The surface in question on Pcc1, a transcription factor from TACK group archaea, is a stretch of beta sheet with a helix alongside it. Methionine, leucine and isoleucine side chains sit there among charged residues of both signs. The binder was an antibody Fv, numbered here sequentially along each chain rather than by an antibody scheme.

Target sequence: MNYGARIEINFIDDRYAKLVYASLSPDMNFKYETLAASIMLDGNRVICRIDSEDMSKLKGVLNSLLRLLKVISDLSVV

Starting Fv: VH: EVQLQQSGAELVKPGASVKLSCTASGFDSDFYIMHWVKQRPEQGLEWIGRIFDDPSDAKYDPKFQGKATITADTSSNSAYLQLSSLTSEDTAVYYCSRSEGSNILRYWGQGTLVTVSA VL: DIQMTQSPSSLSASLGGKVTITCKASQDIDNWLAWYQHKPGKGPRLLIHYTDILQPGIPSRFSGSGSGRDYSFSISNLEPEDIATYYCLQYDSPYTFGGGTKLEIK

Co-folded model of the target and the binder:
Amino acid sequence: MNYGARIEINFIDDRYAKLVYASLSPDMNFKYETLAASIMLDGNRVICRIDSEDMSKLKGVLNSLLRLLKVISDLSVV
Amino acid sequence: EVQLQQSGAELVKPGASVKLSCTASGFDSDFYIMHWVKQRPEQGLEWIGRIFDDPSDAKYDPKFQGKATITADTSSNSAYLQLSSLTSEDTAVYYCSRSEGSNILRYWGQGTLVTVSA
Amino acid sequence: DIQMTQSPSSLSASLGGKVTITCKASQDIDNWLAWYQHKPGKGPRLLIHYTDILQPGIPSRFSGSGSGRDYSFSISNLEPEDIATYYCLQYDSPYTFGGGTKLEIK
Repeated sequence: MNYGARIEINFIDDRYAKLVYASLSPDMNFKYETLAASIMLDGNRVICRIDSEDMSKLKGVLNSLLRLLKVISDLSVV
Repeated sequence: EVQLQQSGAELVKPGASVKLSCTASGFDSDFYIMHWVKQRPEQGLEWIGRIFDDPSDAKYDPKFQGKATITADTSSNSAYLQLSSLTSEDTAVYYCSRSEGSNILRYWGQGTLVTVSA
Repeated sequence: DIQMTQSPSSLSASLGGKVTITCKASQDIDNWLAWYQHKPGKGPRLLIHYTDILQPGIPSRFSGSGSGRDYSFSISNLEPEDIATYYCLQYDSPYTFGGGTKLEIK
């Protein structure tokens, strides 16, 4: 894979990290042709890795991740 | 077939240190967390700590702070547990375990017996 | 610090029978509970995670249930290979094992 991104998101507490992991996991665990995404839960943090041979596809997955995070953030208003 | 292969049994003296190893083979992913777990004779299991990637990213149960040091070498697919200032309380079987994706301890090594004897 | 109380510490049952093991957490762990089988000379084997989800390859005669602080694990149609020590694990924050249950089959 020619291009990669690693996104580490640190949350205030473990329960919120678990919620975010569960919400992202269906869309951030795949391998398709030359594009792959993986997600991991570690205590209070969620780590995503995206690998691609194509920068355009990498940017697309990254943008989808950020949109999902925005939705999750909006739904989690106390 | 995935496997976590641990180093052989250790017989060591009180006050010494020991370093145990755990080597992964057959796994498709290099995106994982390695854990260490202690089992004293006739006792249950205790989580020691875990490491992800970087030596500065090791985290320990408070009971093992200062006793255990967890390191990793990603080029050899290995994780290590170092135990310092050994006492009879450190006599146990030590397991490595691996998490991928979720934080569940999914895969386990065969265990390494450490015997601390004067 | 989350404490796990596992009961009973040992039990004996007949082939083809059913056994139930329980774990009680000191606080609500929101179903973040797993069950392991452990035999001498081997590493623990994950049977069930997130209260009731069987691992691939684990027979359906193993089951789990519970919520909040109270969790149960059952084995039906007991077979000789089920002789082992069984552990629960809370993995809500960060990890605590139950004290274990030694199962013998008569």

All structures and binding outcomes below were computed, and none was measured.

The first design made the swap heavy Phe52→Leu in CDR-H2. The starting Fv could not be placed reliably on the target, so the phenylalanine had no contacts to read. The variant showed better predicted binding and became the current lead. Leu52 only grazed target Arg6, Arg45 and Ile47, which suggests that the smaller side chain helped mainly by letting the loop settle against the sheet.

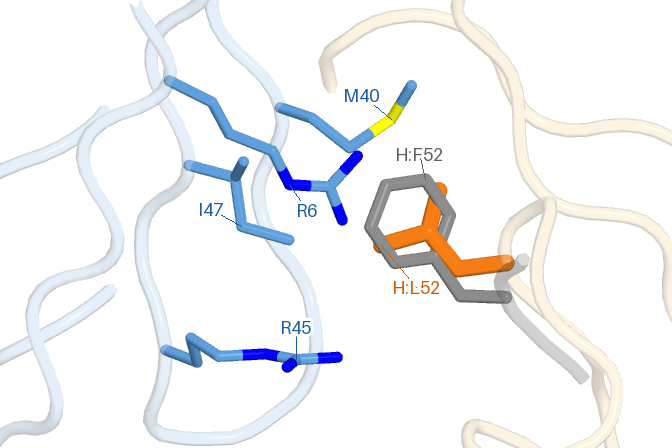
Heavy Phe52→Leu, with the old side chain in gray, the new one in orange, and target Arg6, Met40, Arg45 and Ile47 in blue. In every panel, a dashed line is a polar contact in that particular model; the discussion ignores those that don't recur across predictions.

Next came heavy Ile33→Leu/light Asp30→His. The isoleucine, in CDR-H1, had rested against target Met40 and Asp42, and the aspartate, in CDR-L1, against target Arg15. This variant gained predicted affinity, and both swaps were carried forward. Leu33 kept the same partners, His30 added a hydrogen bond to Arg15, and heavy Asp57 no longer sat close to the like charge of target Asp42. Either swap could have been responsible.

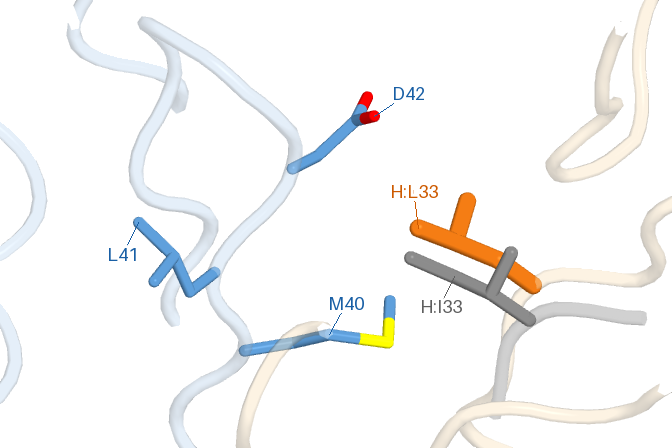
Heavy Ile33→Leu beside target Met40, Leu41 and Asp42.

Heavy Leu33→Ser/Ser102→Asp changed that same leucine, along with a CDR-H3 serine whose backbone hydrogen-bonded to target Tyr21. Against the current lead, it was predicted to lose by a wide margin. Ser33 hardly reached target Met40, Asp102 only brushed Tyr21, and the light chain lost bonds to target Arg15 and Lys18. Removing the nonpolar cover from Met40 is a plausible cause, though the swaps were not separated.

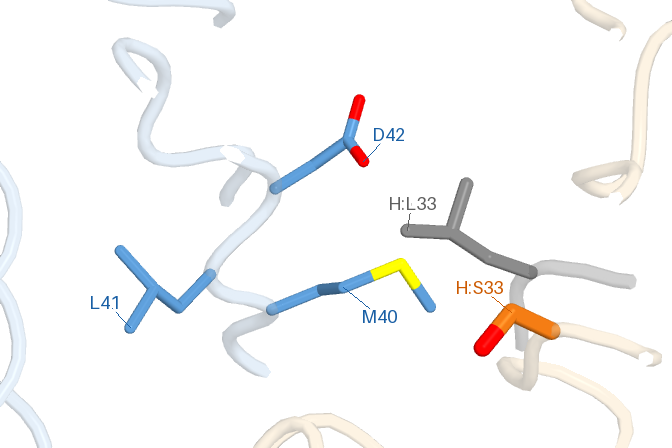
Heavy Leu33→Ser beside target Met40, Leu41 and Asp42.

Another design combined heavy Phe31→Asn/heavy Ser102→Asp/light Asn31→Lys. Phe31, in CDR-H1, had lain across target Ser38, Ile39, Met40, Ile47 and Arg49. Ser102 had its bond to target Tyr21, and light Asn31 had no lasting contact. The prediction was roughly affinity-neutral, so the lead stood. Heavy Asn31 hydrogen-bonded to target Ser38 and the backbone of Ile47, and Asp102 leaned on Tyr21. Those gains may have been offset by lost light-chain bonds to target Arg15 and Lys18, and by heavy Asp30 approaching target Asp51.

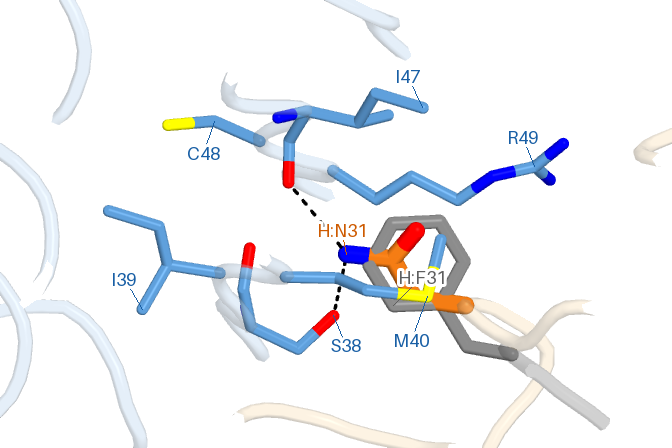
Heavy Phe31→Asn with target Ser38, Met40, Ile47 and Arg49.

Heavy Arg50→Met/light Ser93→Lys altered two partners of target aspartates. Arg50, in CDR-H2, had formed a salt bridge with Asp42 while lying near target Arg45, and Ser93, in CDR-L3, had hydrogen-bonded to Asp14. With these swaps introduced, the computed verdict was severe impairment. No reliable pose remained to explain it, but methionine cannot replace arginine's charge, so the missing salt bridge is one suspect.

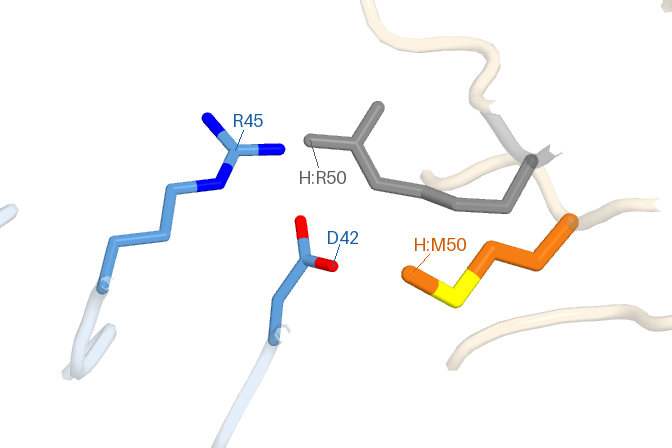
Heavy Arg50→Met with target Asp42 and Arg45.

Heavy Phe31→Asn/Ser102→Asp/Asn103→Ser revisited the phenylalanine on the sheet and the serine at target Tyr21, adding a CDR-H3 asparagine that had rested on target Leu41. This variant showed better modelled binding, and all three swaps entered the lead. Asn31 again bonded to target Ser38 and the Ile47 backbone, Asp102 lay against Tyr21 with the backbone bond intact, and Ser103 just skimmed Leu41. Heavy Asp28 gained a salt bridge to target Lys31, and heavy Asp30 settled against target Arg49.

The earlier design sharing two of these swaps had only tied, so the difference lay in adding Ser103, leaving light Asn31 alone, or both. A smaller residue at heavy 103 may have let the loops seat more closely.

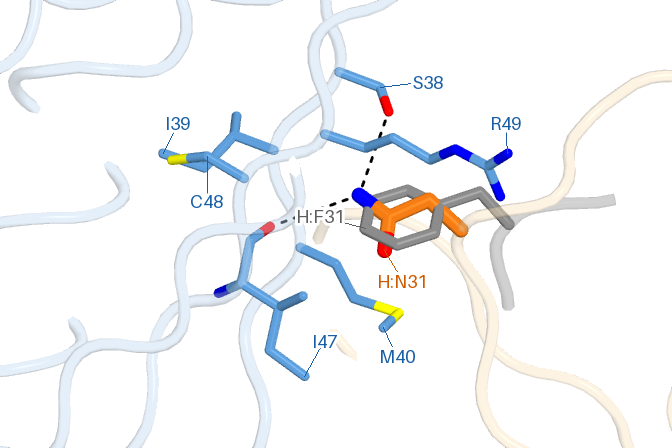
Heavy Phe31→Asn among target Ser38, Ile39, Met40, Ile47 and Arg49.

Heavy Leu52→Trp enlarged a side chain that by now sat against target Ile47. The variant lost a great deal of predicted affinity. Tryptophan touched more of the target, reaching Arg6 and Met40 as well, but neighboring heavy Asp53 lost its salt bridge to Arg6. Together with the earlier phenylalanine, this suggests that a big ring here crowds the surrounding interactions.

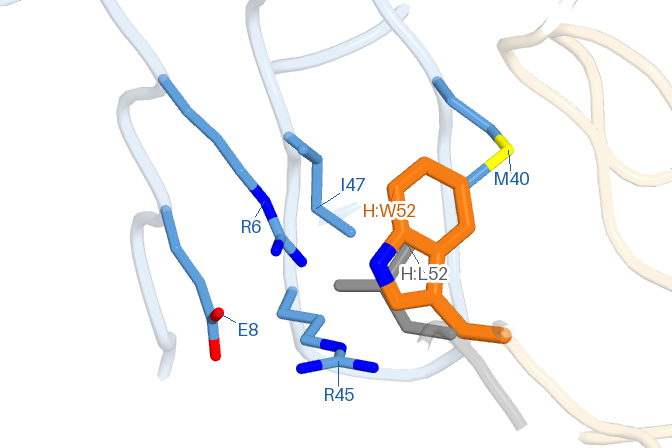
Heavy Leu52→Trp with target Arg6, Glu8, Met40, Arg45 and Ile47.

Light Asp92→Ile changed a CDR-L3 residue that held target Lys18 through a salt bridge and a backbone hydrogen bond. Against the current lead, it was expected to lose heavily on binding. Isoleucine made neither bond and lay against target Asp14 instead, while light Trp32 came away from target Leu41 and heavy Asp28 lost its salt bridge. The charge pair probably helped anchor the light chain on the helix.

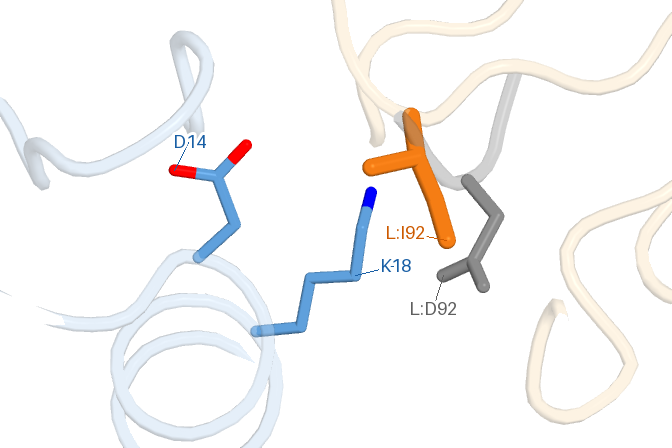
Light Asp92→Ile with target Asp14 and Lys18.

Heavy Ser99→Glu/Glu100→Tyr/Ser103→Gly reworked CDR-H3, where the first two residues had faint contact with target Met40 and the third with Leu41. The prediction marked it as strongly affinity-reducing. The Fv had no dependable placement, so contacts cannot say why. These residues may matter more for the loop's shape than for what they touch.

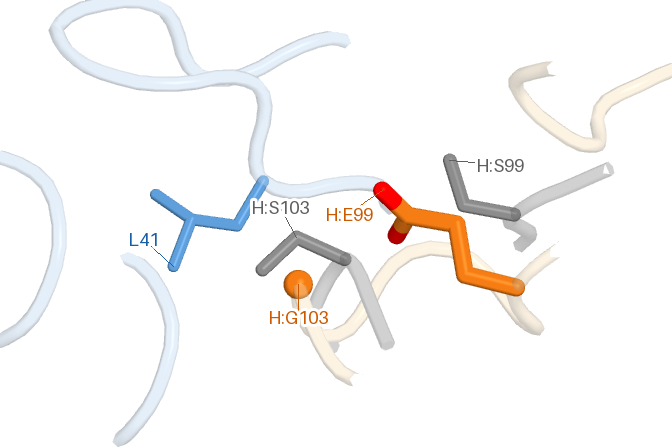
Heavy Ser99→Glu/Ser103→Gly with target Leu41.

Heavy Leu33→Arg/heavy Asp57→Asn/light His30→Phe spanned three loops. On the target, the leucine had covered Met40 and Asp42, the aspartate had paired with Arg45, and the histidine had hydrogen-bonded to Arg15. Once these swaps were in, predicted binding was badly impaired, and no convincing pose emerged. Putting a charge against methionine or giving up either polar interaction could have done the damage.

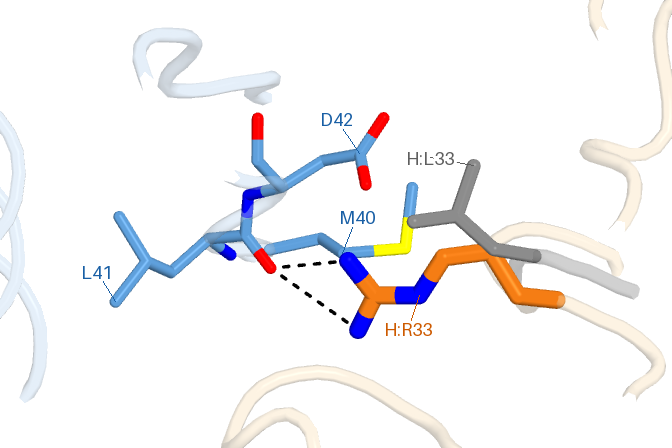
Heavy Leu33→Arg with target Met40, Leu41 and Asp42.

Heavy Asn31→Tyr/Glu100→Tyr/Asp102→Phe introduced three aromatic rings. Asn31 had bonded to target Ser38 and Ile47, Glu100 had grazed Met40, and Asp102 had engaged Tyr21. The variant showed far poorer predicted binding and could not be placed with confidence. The combined bulk may have been too much, although a ring at heavy 31 had been accommodated in earlier leads.

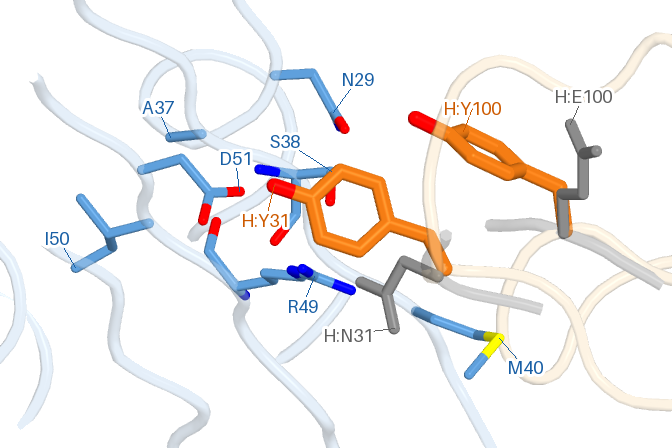
Heavy Asn31→Tyr/Glu100→Tyr laid onto the earlier design's pose, with target residues including Ser38, Met40, Arg49 and Asp51.

In heavy Gly101→Arg/heavy Asp102→Ile/light Tyr91→Trp, the glycine had shared a backbone-to-backbone hydrogen bond with target Leu41, the aspartate had sat on target Tyr21, and the tyrosine had no consistent partner. The binder lost much of its predicted affinity, and its pose became uncertain. Such a close backbone approach may leave no room for arginine, but that swap was never tested alone.

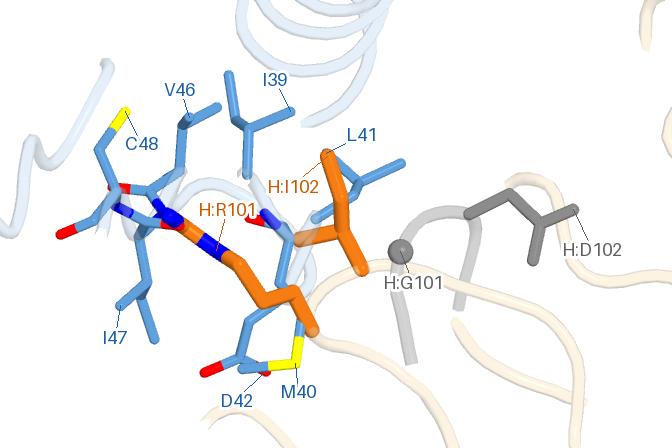
Heavy Gly101→Arg/Asp102→Ile laid onto the earlier design's pose, with target Ser38 to Asp42 and Val46 to Cys48.

Heavy Asp28→Thr removed the CDR-H1 charge that paired with target Lys31. Against the current lead, the prediction was a likely tie, and the swap was not kept. Threonine made only glancing contact with the lysine. The salt bridge apparently contributed little, as is common when water competes for both charges.

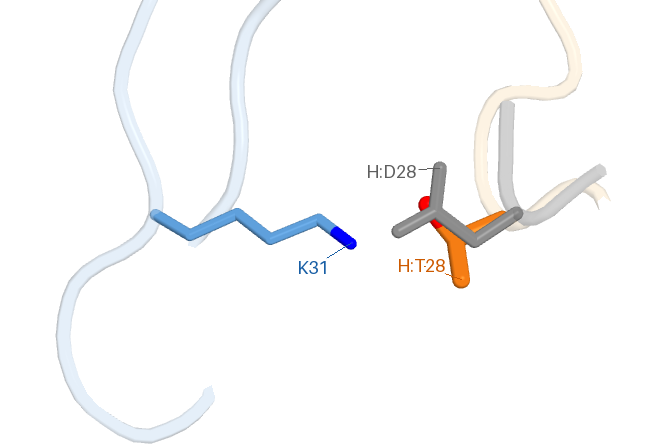
Heavy Asp28→Thr with target Lys31.

Heavy Asp28→Thr/light Thr51→Ala changed the same partner of target Lys31, plus a CDR-L2 threonine with no regular target contact. This was also computed to be about affinity-neutral, leaving the lead unchanged. Neither new residue held on to the target, and a salt bridge gained between light Asp92 and target Arg15 brought no evident net benefit.

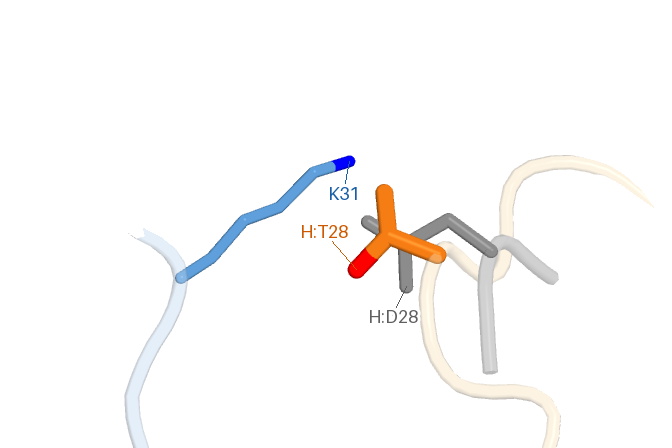
Heavy Asp28→Thr in the two-swap design, with target Lys31.

Heavy Leu33→Phe placed a ring where leucine met target Met40 and Asp42. With this swap, the modelled verdict was a large impairment. Phenylalanine touched the same pair, but the pose shifted and CDR-H1 lost interactions with target Lys31, Arg49 and the Ile47 backbone. The extra volume seems to have pushed the loop out of position.

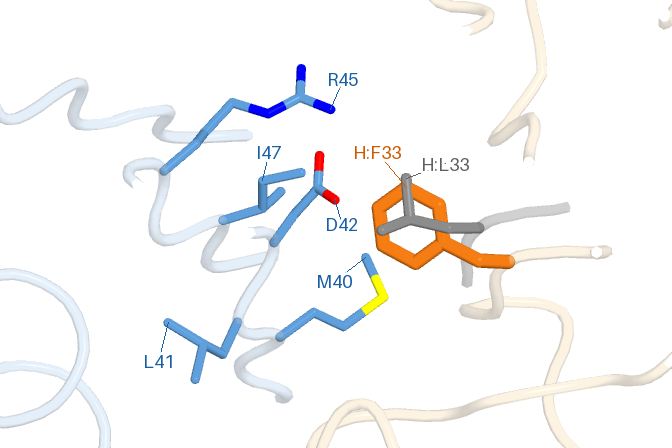
Heavy Leu33→Phe with target Met40, Leu41, Asp42, Arg45 and Ile47.

Heavy Leu33→Ile restored the starting residue over target Met40 and Asp42. The variant showed much poorer predicted binding. Isoleucine kept both contacts, but the loop's other interactions changed: heavy Asn31 traded its hydrogen bond with target Ser38 for one with the Ile39 backbone, and heavy Asp28 and Asp30 loosened their hold on target Lys31 and Arg49. Since the two side chains are the same size, isoleucine's branching next to the backbone is the likely cause.

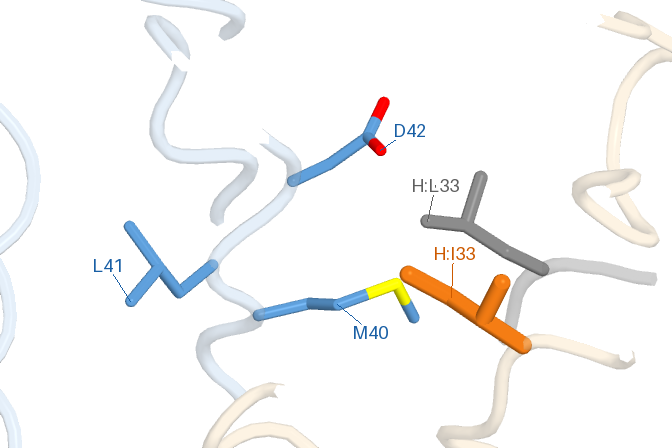
Heavy Leu33→Ile with target Met40, Leu41 and Asp42.

The best design overall carried heavy Phe31→Asn/Ile33→Leu/Phe52→Leu/Ser102→Asp/Asn103→Ser and light Asp30→His. It had a confidently modelled interface and was predicted to bind far better than the start.

Final Fv: VH: EVQLQQSGAELVKPGASVKLSCTASGFDSDNYLMHWVKQRPEQGLEWIGRILDDPSDAKYDPKFQGKATITADTSSNSAYLQLSSLTSEDTAVYYCSRSEGDSILRYWGQGTLVTVSA VL: DIQMTQSPSSLSASLGGKVTITCKASQDIHNWLAWYQHKPGKGPRLLIHYTDILQPGIPSRFSGSGSGRDYSFSISNLEPEDIATYYCLQYDSPYTFGGGTKLEIK

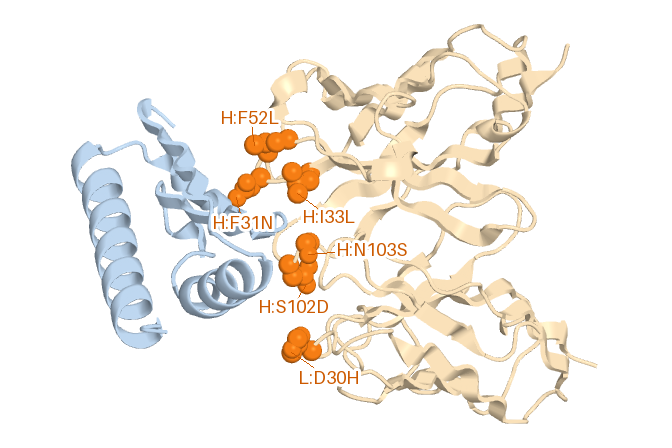
The whole final complex, with the target in pale blue, the binder in pale orange, and side chains that differ from the start as orange spheres.

On this face of Pcc1, the predictions favored modest, well-fitted side chains over the sheet: leucine at heavy 33 against target Met40, and leucine at heavy 52 against target Ile47. The favored combination also had a hydrogen-bonding asparagine at heavy 31 and a compact CDR-H3, with Gly101 bonded to the backbone of target Leu41, Asp102 on target Tyr21 and serine at 103, though none of these was tested singly.

Around that center, the predictions favored complementary charges. Heavy Arg50 paired with target Asp42, and heavy Asp30, Asp53 and Asp57 with target Arg49, Arg6 and Arg45, respectively. On the helix, light His30 and Ser93 hydrogen-bonded to target Arg15 and Asp14, while light Trp32 and Asp92 met target Lys18. The acid at light 92 had the clearest support, whereas the one at heavy 28 appeared dispensable. The predictions argued against aromatic rings at heavy 33 or 52, isoleucine at heavy 33 or light 92, and, less certainly, added bulk in CDR-H3.